# Designing a minibinder for the glycine cleavage system H protein

The target was the glycine cleavage system H protein from Sphingomonadales.

Target sequence: MTRYFTKDHEWIAVEGSEATVGITHYAQSQLGDITFVEVPAIHATVGKGDSASVVDSVKAASDVYAPVSGTVTAVNAALEDQPELVNSEAEGEGWLWKMTLSDPAELAGLMDEAAYQTFVAEL

Starting binder sequence: RIWEFEDGDRRISIEPLDDEGSYHIIIDGVERYITAYESKNLSKSDRKFFHRNLRKVRREEGPYKDLRNQ

Modelled complex:
């Protein structure tokens, strides 16, 4: 399993041709308490950079952009009743959707963990 | 200020009560005083309707925060 990050504070964990997407701990800390998550439709096709999900907090709303292109295969049903998992488990059980990758070469443009930590430290 | 939205036969009014996420809302004639945190006590349909329209209120009234703009 390899994890990548975007400048918009999404993470994507890749295992083979399947991936899991969420927002980072930094992102949830900036948003505050999450109150509602709108997940994509299962089987939806998304392009890299498309808004696939929206996360609402007590004070803000944020689009969550697809880090890569592909097809949505699963969504985190627990977030319907427990949106706070995005705060407490942002990079774990607070994942937003799972997807297949239509163009794995798109991963080359993303940051690895070390690059992302350097990026966040400079904010 | 009170914002009002319609979507087909559905209606919502949203009145922010403070800067901390408290609202007076009316959905299809049913009045509630809630926080955005308490919206999980609404039906699934009402919750989605509330949050989608609350995003419009937030865009018009105050700073819209998007992770891409940080």
């Amino acid at each position: 399993m390899t994890r990548y990050f975007t400048k918009d504070h999404e993470w994507i964990a890749v295992e083979g041709s399947e991936a899991t997407v969420g927002i980072t701990h930094y992102a949830q800390s900036q948003l505050g308490d999450i109150t509602f998550v709108e997940v994509p439709a299962i089987h939806a096709t998304v392009g890299k950079g498309d808004s696939a999900s929206v996360v609402d907090s007590v004070k803000a709303a944020s689009d969550v952009y697809a880090p890569v292109s592909g097809t949505v295969t699963a969504v985190n049903a627990a977030l319907e009743d427990q949106p706070e998992l995005v705060n407490s488990e942002a990079e774990g059980e607070g994942w937003l959707w799972k997807m297949t990758l239509s163009d794995p070469a798109e991963l080359a443009g993303l940051m690895d963990e070390a690059a992302y930590q350097t990026f966040v430290a400079e904010l | 200020r009170i914002w009002e939205f319609e979507d087909g036969d559905r209606r919502i009014s949203i009145e922010p009560l403070d800067d901390e996420g408290s609202y007076h809302i009316i959905i299809d004639g049913v009045e509630r005083y809630i926080t955005a945190y308490e919206s999980k006590n609404l039906s699934k349909s009402d919750r989605k309707f509330f949050h989608r329209n609350l995003r419009k209120v937030r865009r018009e009234e105050g700073p819209y925060k998007d992770l891409r703009n940080q």

All structures and binding changes described here were computed predictions, not laboratory measurements.

## Proline 63 to glutamine

The first candidate changed proline 63 to glutamine, at a binder loop position with no lasting target contact. The result was predicted to be a better binder and became the incumbent, the design to beat. Gln63 only grazed the target's Lys59, Ala60 and Ala61, but nearby Tyr64 and Lys65 gained packing against target Asp63 and Gln30, respectively. Removing the rigid proline may have let the loop settle.

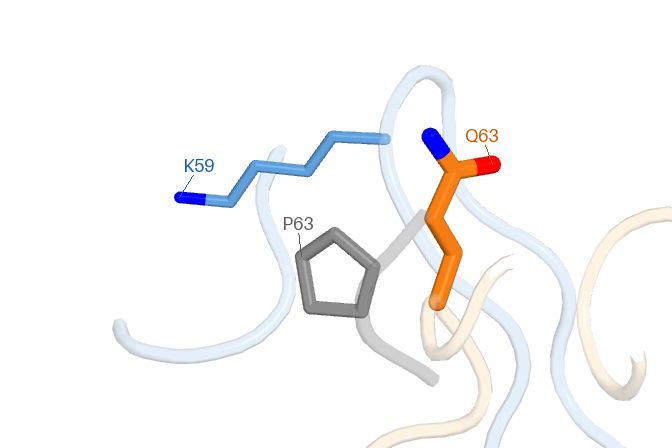
Proline 63 to glutamine near target Lys59, with the old side chain in gray, the new one in orange and the target in blue. Throughout, dashed lines are the polar contacts of just the one model drawn; a bond that most other predictions lack is treated as absent in the text.

## Arginine 47 to histidine

In the binder's second helix, Arg47 lay against target Phe36 and hydrogen-bonded to the backbone of target Glu80. The binder bearing histidine here was predicted to stick about as well as the incumbent, which stayed. His47 kept the Phe36 contact without the hydrogen bond, suggesting that bond was dispensable or offset by small gains elsewhere.

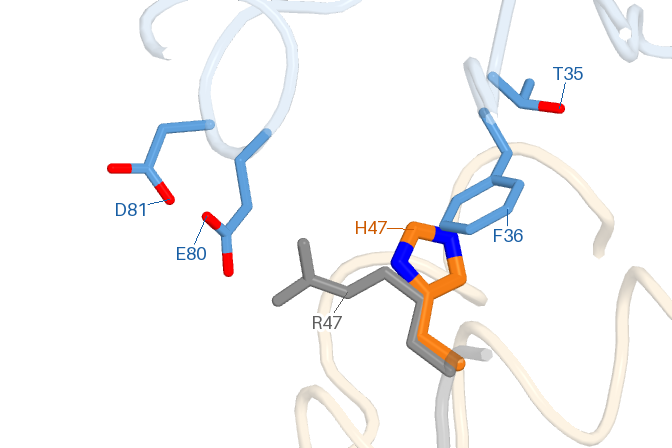
Arginine 47 to histidine, with target Thr35, Phe36, Glu80 and Asp81.

## Lysine 44 to asparagine

Changing lysine 44 to asparagine replaced a second-helix residue that packed against target Glu80 and formed a salt bridge with it. The computed verdict was an impaired binder, and lysine stayed. The shorter, neutral asparagine managed a hydrogen bond to Glu80, probably a poor exchange for paired charges.

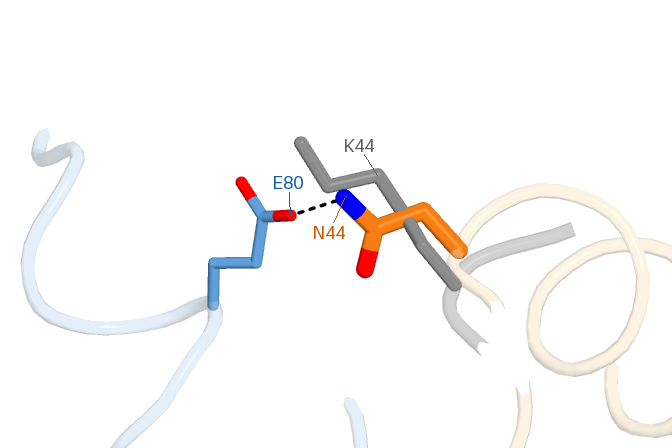
Lysine 44 to asparagine beside target Glu80.

## Histidine 51 to tyrosine

The binder's His51, also in the second helix, rested on target Phe36. With tyrosine in its place, predicted affinity rose sharply, and this candidate became the incumbent. Tyr51 kept the Phe36 contact, reached target Asp56 and hydrogen-bonded to target Thr35. The larger ring seemed to fill the site while delivering its hydroxyl to a polar partner.

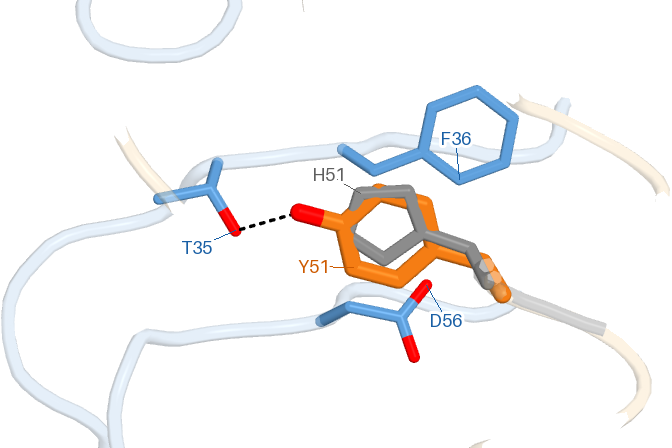
Histidine 51 to tyrosine among target Thr35, Phe36 and Asp56.

## Tyrosine 51 to phenylalanine, glutamine 63 to leucine, lysine 65 to isoleucine

This candidate made three binder positions more hydrophobic. Tyr51 had bonded to target Thr35, and Gln63 had skimmed the surface. Loop residue Lys65 had packed against target Leu31 and Ala60 and hydrogen-bonded to the Gln30 backbone.

Together, the substitutions seemed to hurt predicted binding badly and were dropped. Phe51 kept its packing but lost the Thr35 bond, Leu63 still made only glancing contact, and Ile65 lost the Gln30 bond. The missing hydroxyl was a plausible cause, though this candidate could not separate the effects.

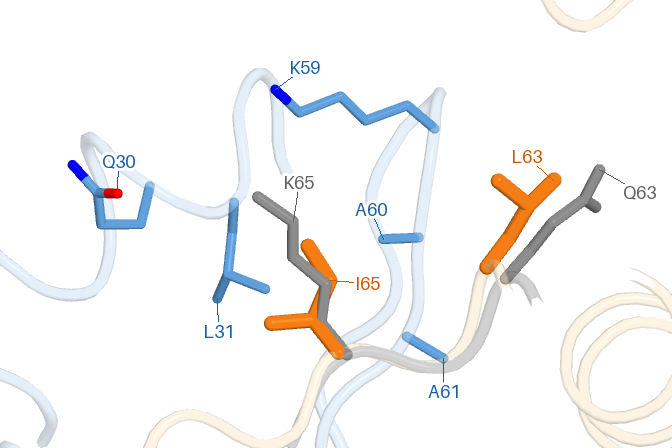
Lysine 65 to isoleucine and glutamine 63 to leucine, with target Gln30, Leu31, Lys59, Ala60 and Ala61.

## Glutamine 70 to arginine

At the binder's C-terminus, Gln70 brushed target His9, Tyr26, Gln30 and Leu123. Arginine here gave a binder predicted to be on par with the incumbent and was not kept. Arg70 only grazed His9 and Leu123, so the tail was probably too loosely engaged to matter.

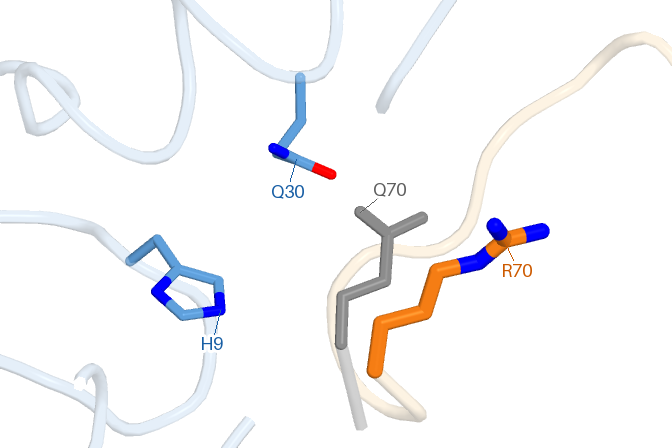
Glutamine 70 to arginine near target His9 and Gln30.

## Lysine 65 to isoleucine

Lysine 65 to isoleucine returned alone, replacing a side chain that bonded to target Gln30 but sat near the like-charged target Lys59. This binder was expected to hold on as well as the incumbent, which remained in place. Ile65 preserved the packing against target Leu31 and Ala60 and the backbone hydrogen bonds to Ala61 and Ser62. Those shared contacts apparently mattered more than charge.

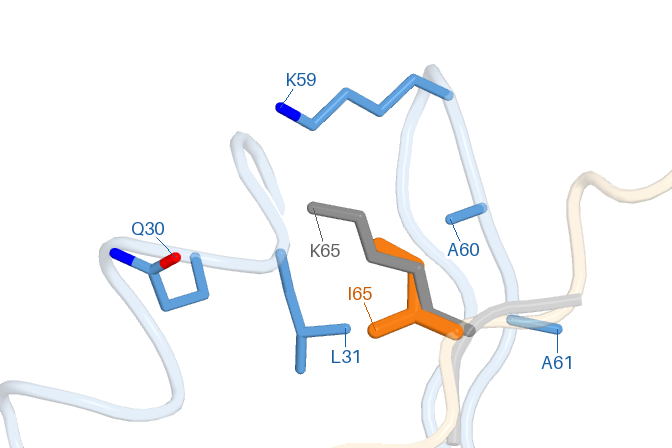
Lysine 65 to isoleucine, with target Gln30, Leu31, Lys59, Ala60 and Ala61.

## Lysine 48 to leucine

Lysine 48 to leucine altered a second-helix position that scarcely reached target Phe36 and Glu38. The modelled verdict was an equivalent binder, so lysine stayed. Leu48 did settle against both residues, a reminder that added contact need not improve a design.

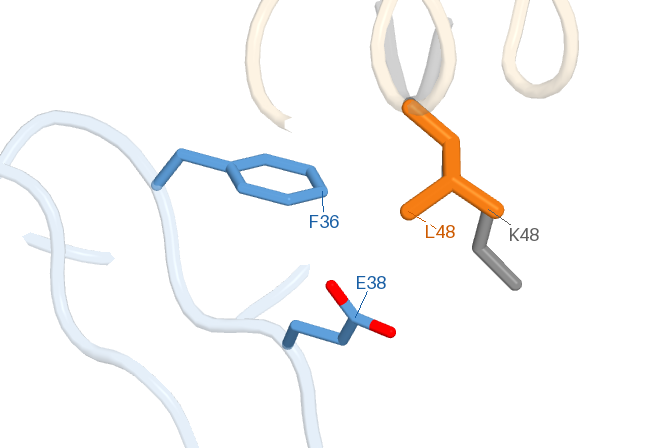
Lysine 48 to leucine beside target Phe36 and Glu38.

## Tyrosine 37 to tryptophan

In the binder's first helix, Tyr37 lay against target Asp33 and Val58 and hydrogen-bonded to the aspartate. With tryptophan there, predicted affinity fell steeply, and the substitution was discarded. Trp37 kept only the Val58 contact, while the binder's neighbouring Ala36 lost its own contact with Val58. The bulky ring probably fitted poorly and left Asp33 without its partner.

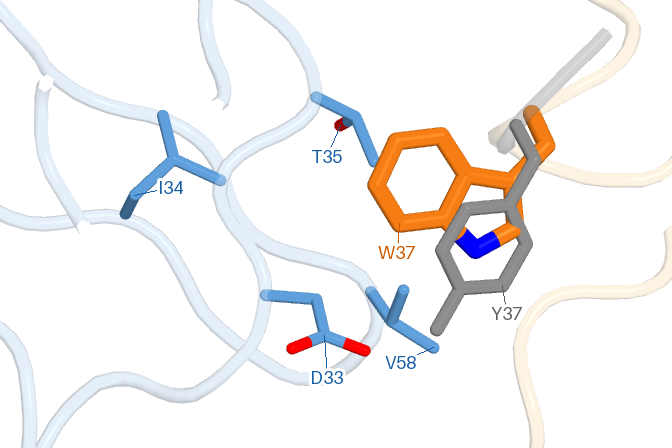
Tyrosine 37 to tryptophan, with target Asp33, Ile34, Thr35 and Val58.

## Glutamate 6 to arginine, lysine 65 to isoleucine, leucine 67 to phenylalanine

Of these binder residues, Glu6 in the first strand had no stable target contact, Lys65 lay against target Leu31 and Ala60, and loop residue Leu67 touched target Ala27 and Leu31. The combination seemed to help predicted binding, and all three substitutions entered the incumbent.

Phe67 spread across target Asp8, His9, Ala27 and Gln30, while Arg6 remained unengaged and Ile65 kept the old packing. Since Ile65 alone had been neutral, the broad aromatic ring was the likeliest contributor, although it was never tested separately.

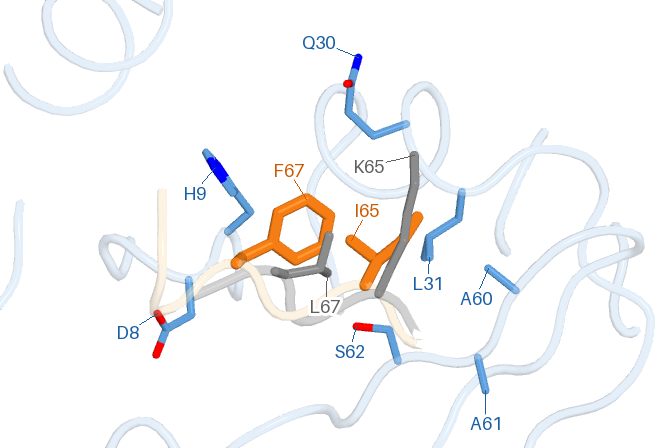
Lysine 65 to isoleucine and leucine 67 to phenylalanine, with target residues including Asp8, His9, Gln30 and Leu31.

## Tyrosine 64 to leucine

In the binder's loop, Tyr64 leaned on target Ala61 and Ser62. Leucine here was predicted to match the incumbent and was not adopted. Leu64 retained only the Ala61 contact, suggesting that a smaller hydrophobic side chain sufficed.

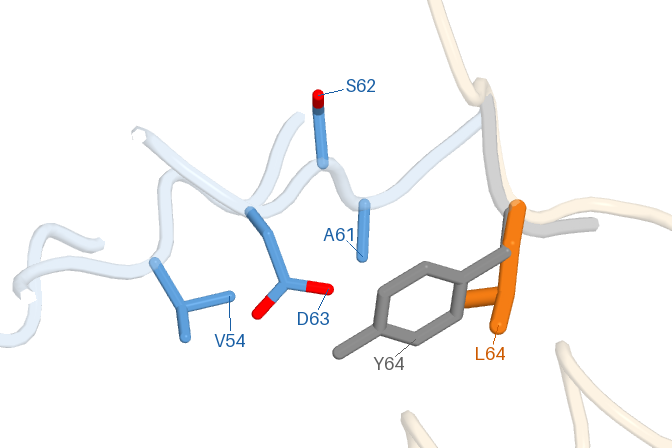
Tyrosine 64 to leucine, with target Val54, Ala61, Ser62 and Asp63.

## Arginine 55 to isoleucine

From the second helix, Arg55 formed salt bridges with target Glu38 and Asp56 and rested on Val54. The binder bearing isoleucine instead was predicted to stick far worse, so arginine stayed. Ile55 packed against target Phe36, Val54 and Asp56, but the salt bridges vanished, as did binder Tyr51's bond to target Thr35. Although binder Arg58 picked up a bridge to Asp56, this acidic patch seemed to need a long, positive side chain at position 55.

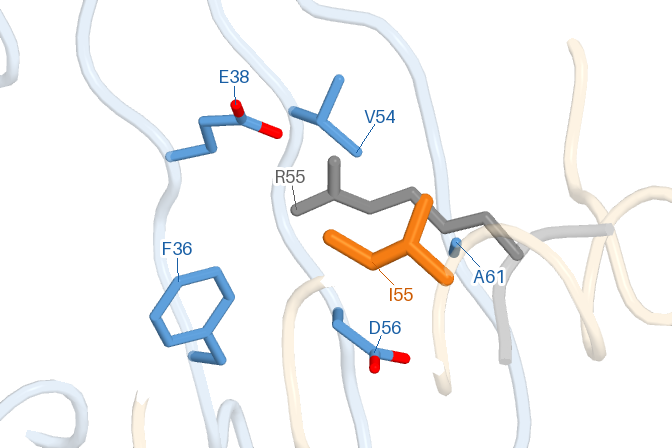
Arginine 55 to isoleucine, with target Phe36, Glu38, Val54, Asp56 and Ala61.

## Glycine 21 to valine, arginine 58 to tyrosine, arginine 68 to lysine

Before these substitutions, the binder's loop residue Gly21 grazed target Val58, and second-helix Arg58 hydrogen-bonded to the target backbone at Ser57, Val58 and Ala60. Loop residue Arg68 formed a salt bridge with target Asp8. The computed verdict was a severely impaired binder, and none was kept.

Tyr58 lay across target Lys59, Ala60 and Ala61 but kept only the Ser57 bond. Lys68 still touched Asp8 without the salt bridge, and Val21 remained peripheral. Losing either arginine's polar contacts could have explained the drop.

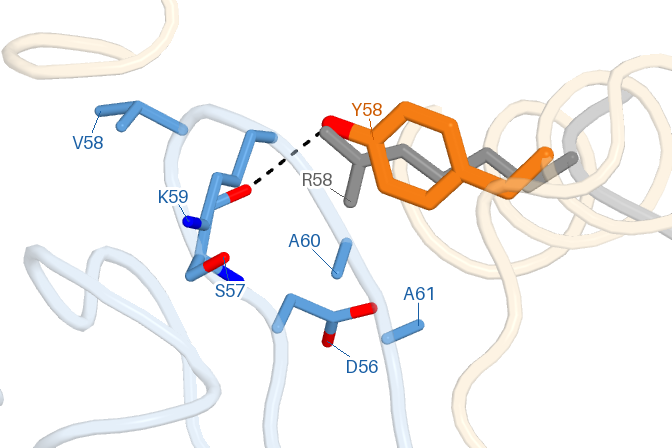
Arginine 58 to tyrosine along the target stretch from Asp56 to Ala61.

## Tyrosine 37 to histidine, arginine 55 to glycine, phenylalanine 67 to leucine

This candidate replaced the binder's partners for target Asp33 (Tyr37), for Glu38 and Asp56 (Arg55), and for the patch around His9 and Ala27 (Phe67). Expected affinity decreased greatly, and the incumbent stood.

His37 still bonded to Asp33 but lost target Val58, Gly55 made no lasting contact, and Leu67 kept Ala27 and made a backbone hydrogen bond to His9. Given the isoleucine result, losing Arg55 probably contributed, and glycine also tends to destabilize helices. The other substitutions may have added to the damage.

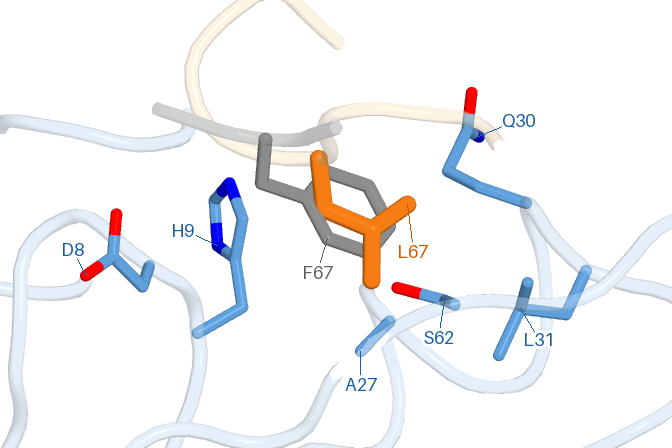
Phenylalanine 67 to leucine, with target Asp8, His9, Ala27, Gln30, Leu31 and Ser62.

## Tyrosine 37 to lysine

Tyrosine 37 to lysine removed the binder ring that lay against target Asp33 and Val58. The change seemed to do little to predicted binding and was not carried forward. Lys37 touched both residues and replaced the hydrogen bond to Asp33 with a salt bridge. Alongside the tryptophan result, this suggested that engaging both partners mattered more than having a ring.

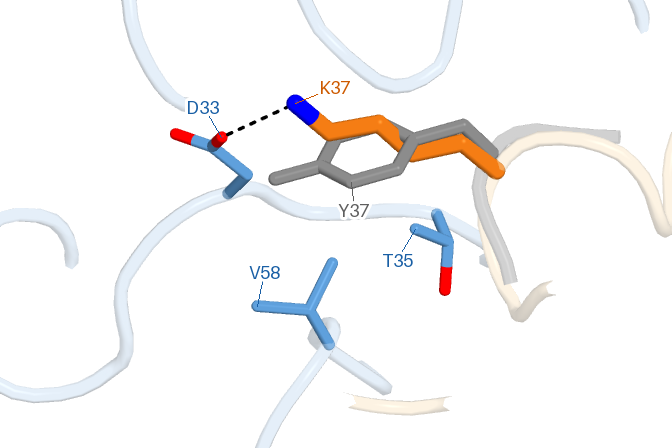
Tyrosine 37 to lysine, with target Asp33, Thr35 and Val58.

## Arginine 59 to proline

Late in the second helix, binder Arg59 only brushed target Asp63. Proline here gave a far poorer binder in the prediction and was rejected. Pro59 made no stable contact, but losing so light a touch hardly explained the result. Proline lacks a backbone hydrogen-bond donor and may have distorted the helix beside Arg58.

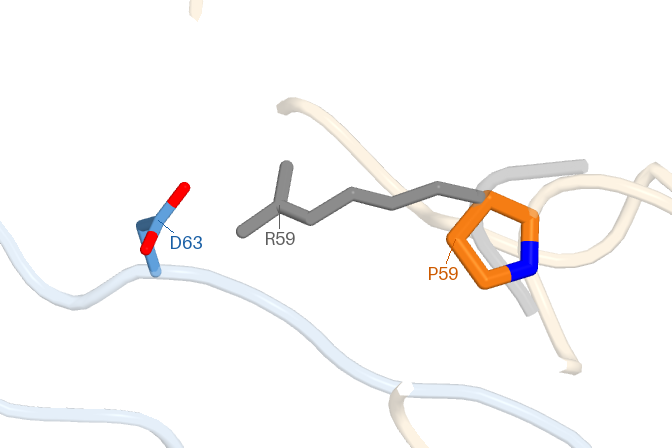
Arginine 59 to proline near target Asp63.

## Aspartate 66 to leucine

The binder's loop residue Asp66 made glancing contact with target Tyr65. With leucine there, the binder was predicted to stick as well as the incumbent, and aspartate stayed. Leu66 found no regular partner, so this side chain probably contributed little to the interface.

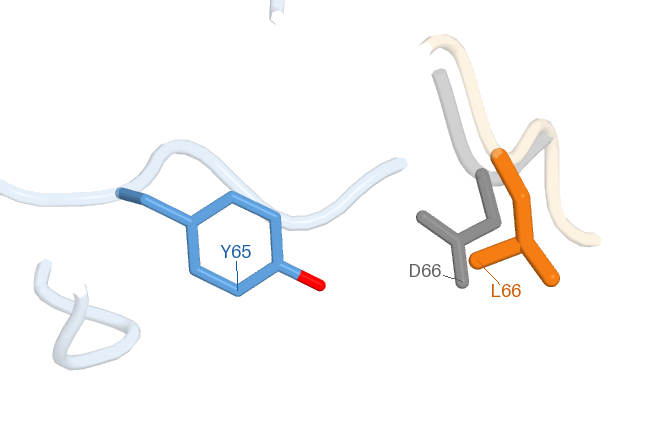
Aspartate 66 to leucine near target Tyr65.

## Valine 30 to lysine, tyrosine 51 to phenylalanine, tyrosine 64 to glutamate

Among these binder residues, Val30 in the fourth strand had no lasting target contact, Tyr51 bonded to target Thr35, and Tyr64 rested on target Ala61 and Ser62. The modelled verdict was a greatly impaired binder, and the candidate was set aside.

Lys30 remained unengaged, Glu64 only skimmed target Ala60 and Ala61, and Phe51 again packed without the hydrogen bond. Both candidates containing Phe51 fared badly, which pointed toward the hydroxyl, though neither isolated it.

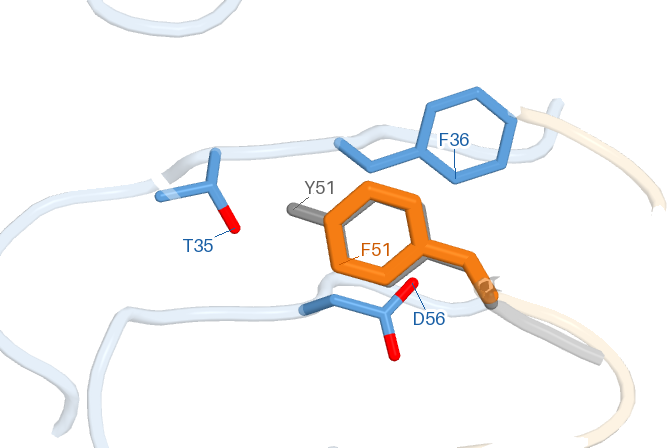
Tyrosine 51 to phenylalanine, with target Thr35, Phe36 and Asp56.

## Tyrosine 51 to histidine

Tyrosine 51 to histidine restored the binder's original residue where tyrosine had engaged target Thr35, Phe36 and Asp56. Predicted affinity dropped sharply, and tyrosine stayed. His51 touched only Phe36. This mirrored the earlier gain and supported the idea that tyrosine's reach and hydrogen bond suited the site.

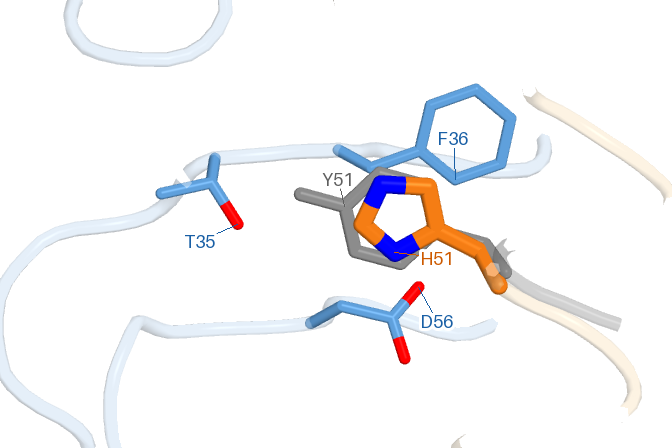
Tyrosine 51 to histidine, with target Thr35, Phe36 and Asp56.

## The resulting design and what the predictions favored

The best design came from the candidate combining glutamate 6 to arginine, lysine 65 to isoleucine and leucine 67 to phenylalanine, on top of proline 63 to glutamine and histidine 51 to tyrosine. It was predicted to bind far better than the starting design, with a confidently modelled interface.

Final binder sequence: RIWEFRDGDRRISIEPLDDEGSYHIIIDGVERYITAYESKNLSKSDRKFFYRNLRKVRREEGQYIDFRNQ

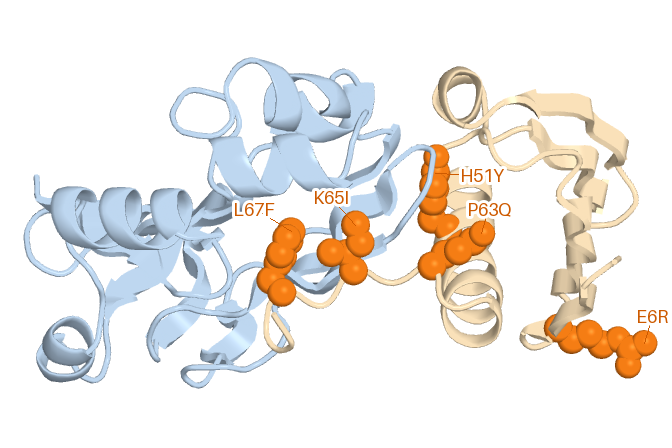
The final complex, with the target in pale blue, the binder in pale orange and side chains that differ from the start as orange spheres.

The predictions most clearly favored two residues in the binder's second helix: tyrosine at 51, to cover target Phe36 and Asp56 while bonding to Thr35, and arginine at 55, to bridge target Glu38 and Asp56. They also favored a positive charge at 44, facing target Glu80. At binder position 37, either tyrosine or lysine served, each pairing with target Asp33 while lying against Val58.

In the binder's C-terminal loop, the predictions preferred glutamine to proline at 63 and accepted lysine or isoleucine at 65, where the backbone bonded to the target. Phenylalanine at 67 and the arginines at 58 and 68 looked worth keeping, though that evidence came only from combined substitutions. Binder positions 47, 48, 64, 66 and 70 tolerated the single replacements tried.

The predictions argued against tryptophan at 37, proline at 59, histidine and probably phenylalanine at 51, and giving up the salt bridges at 44 or 55. On this largely acidic surface, they favored packing that came with a well-placed hydrogen bond or positive charge.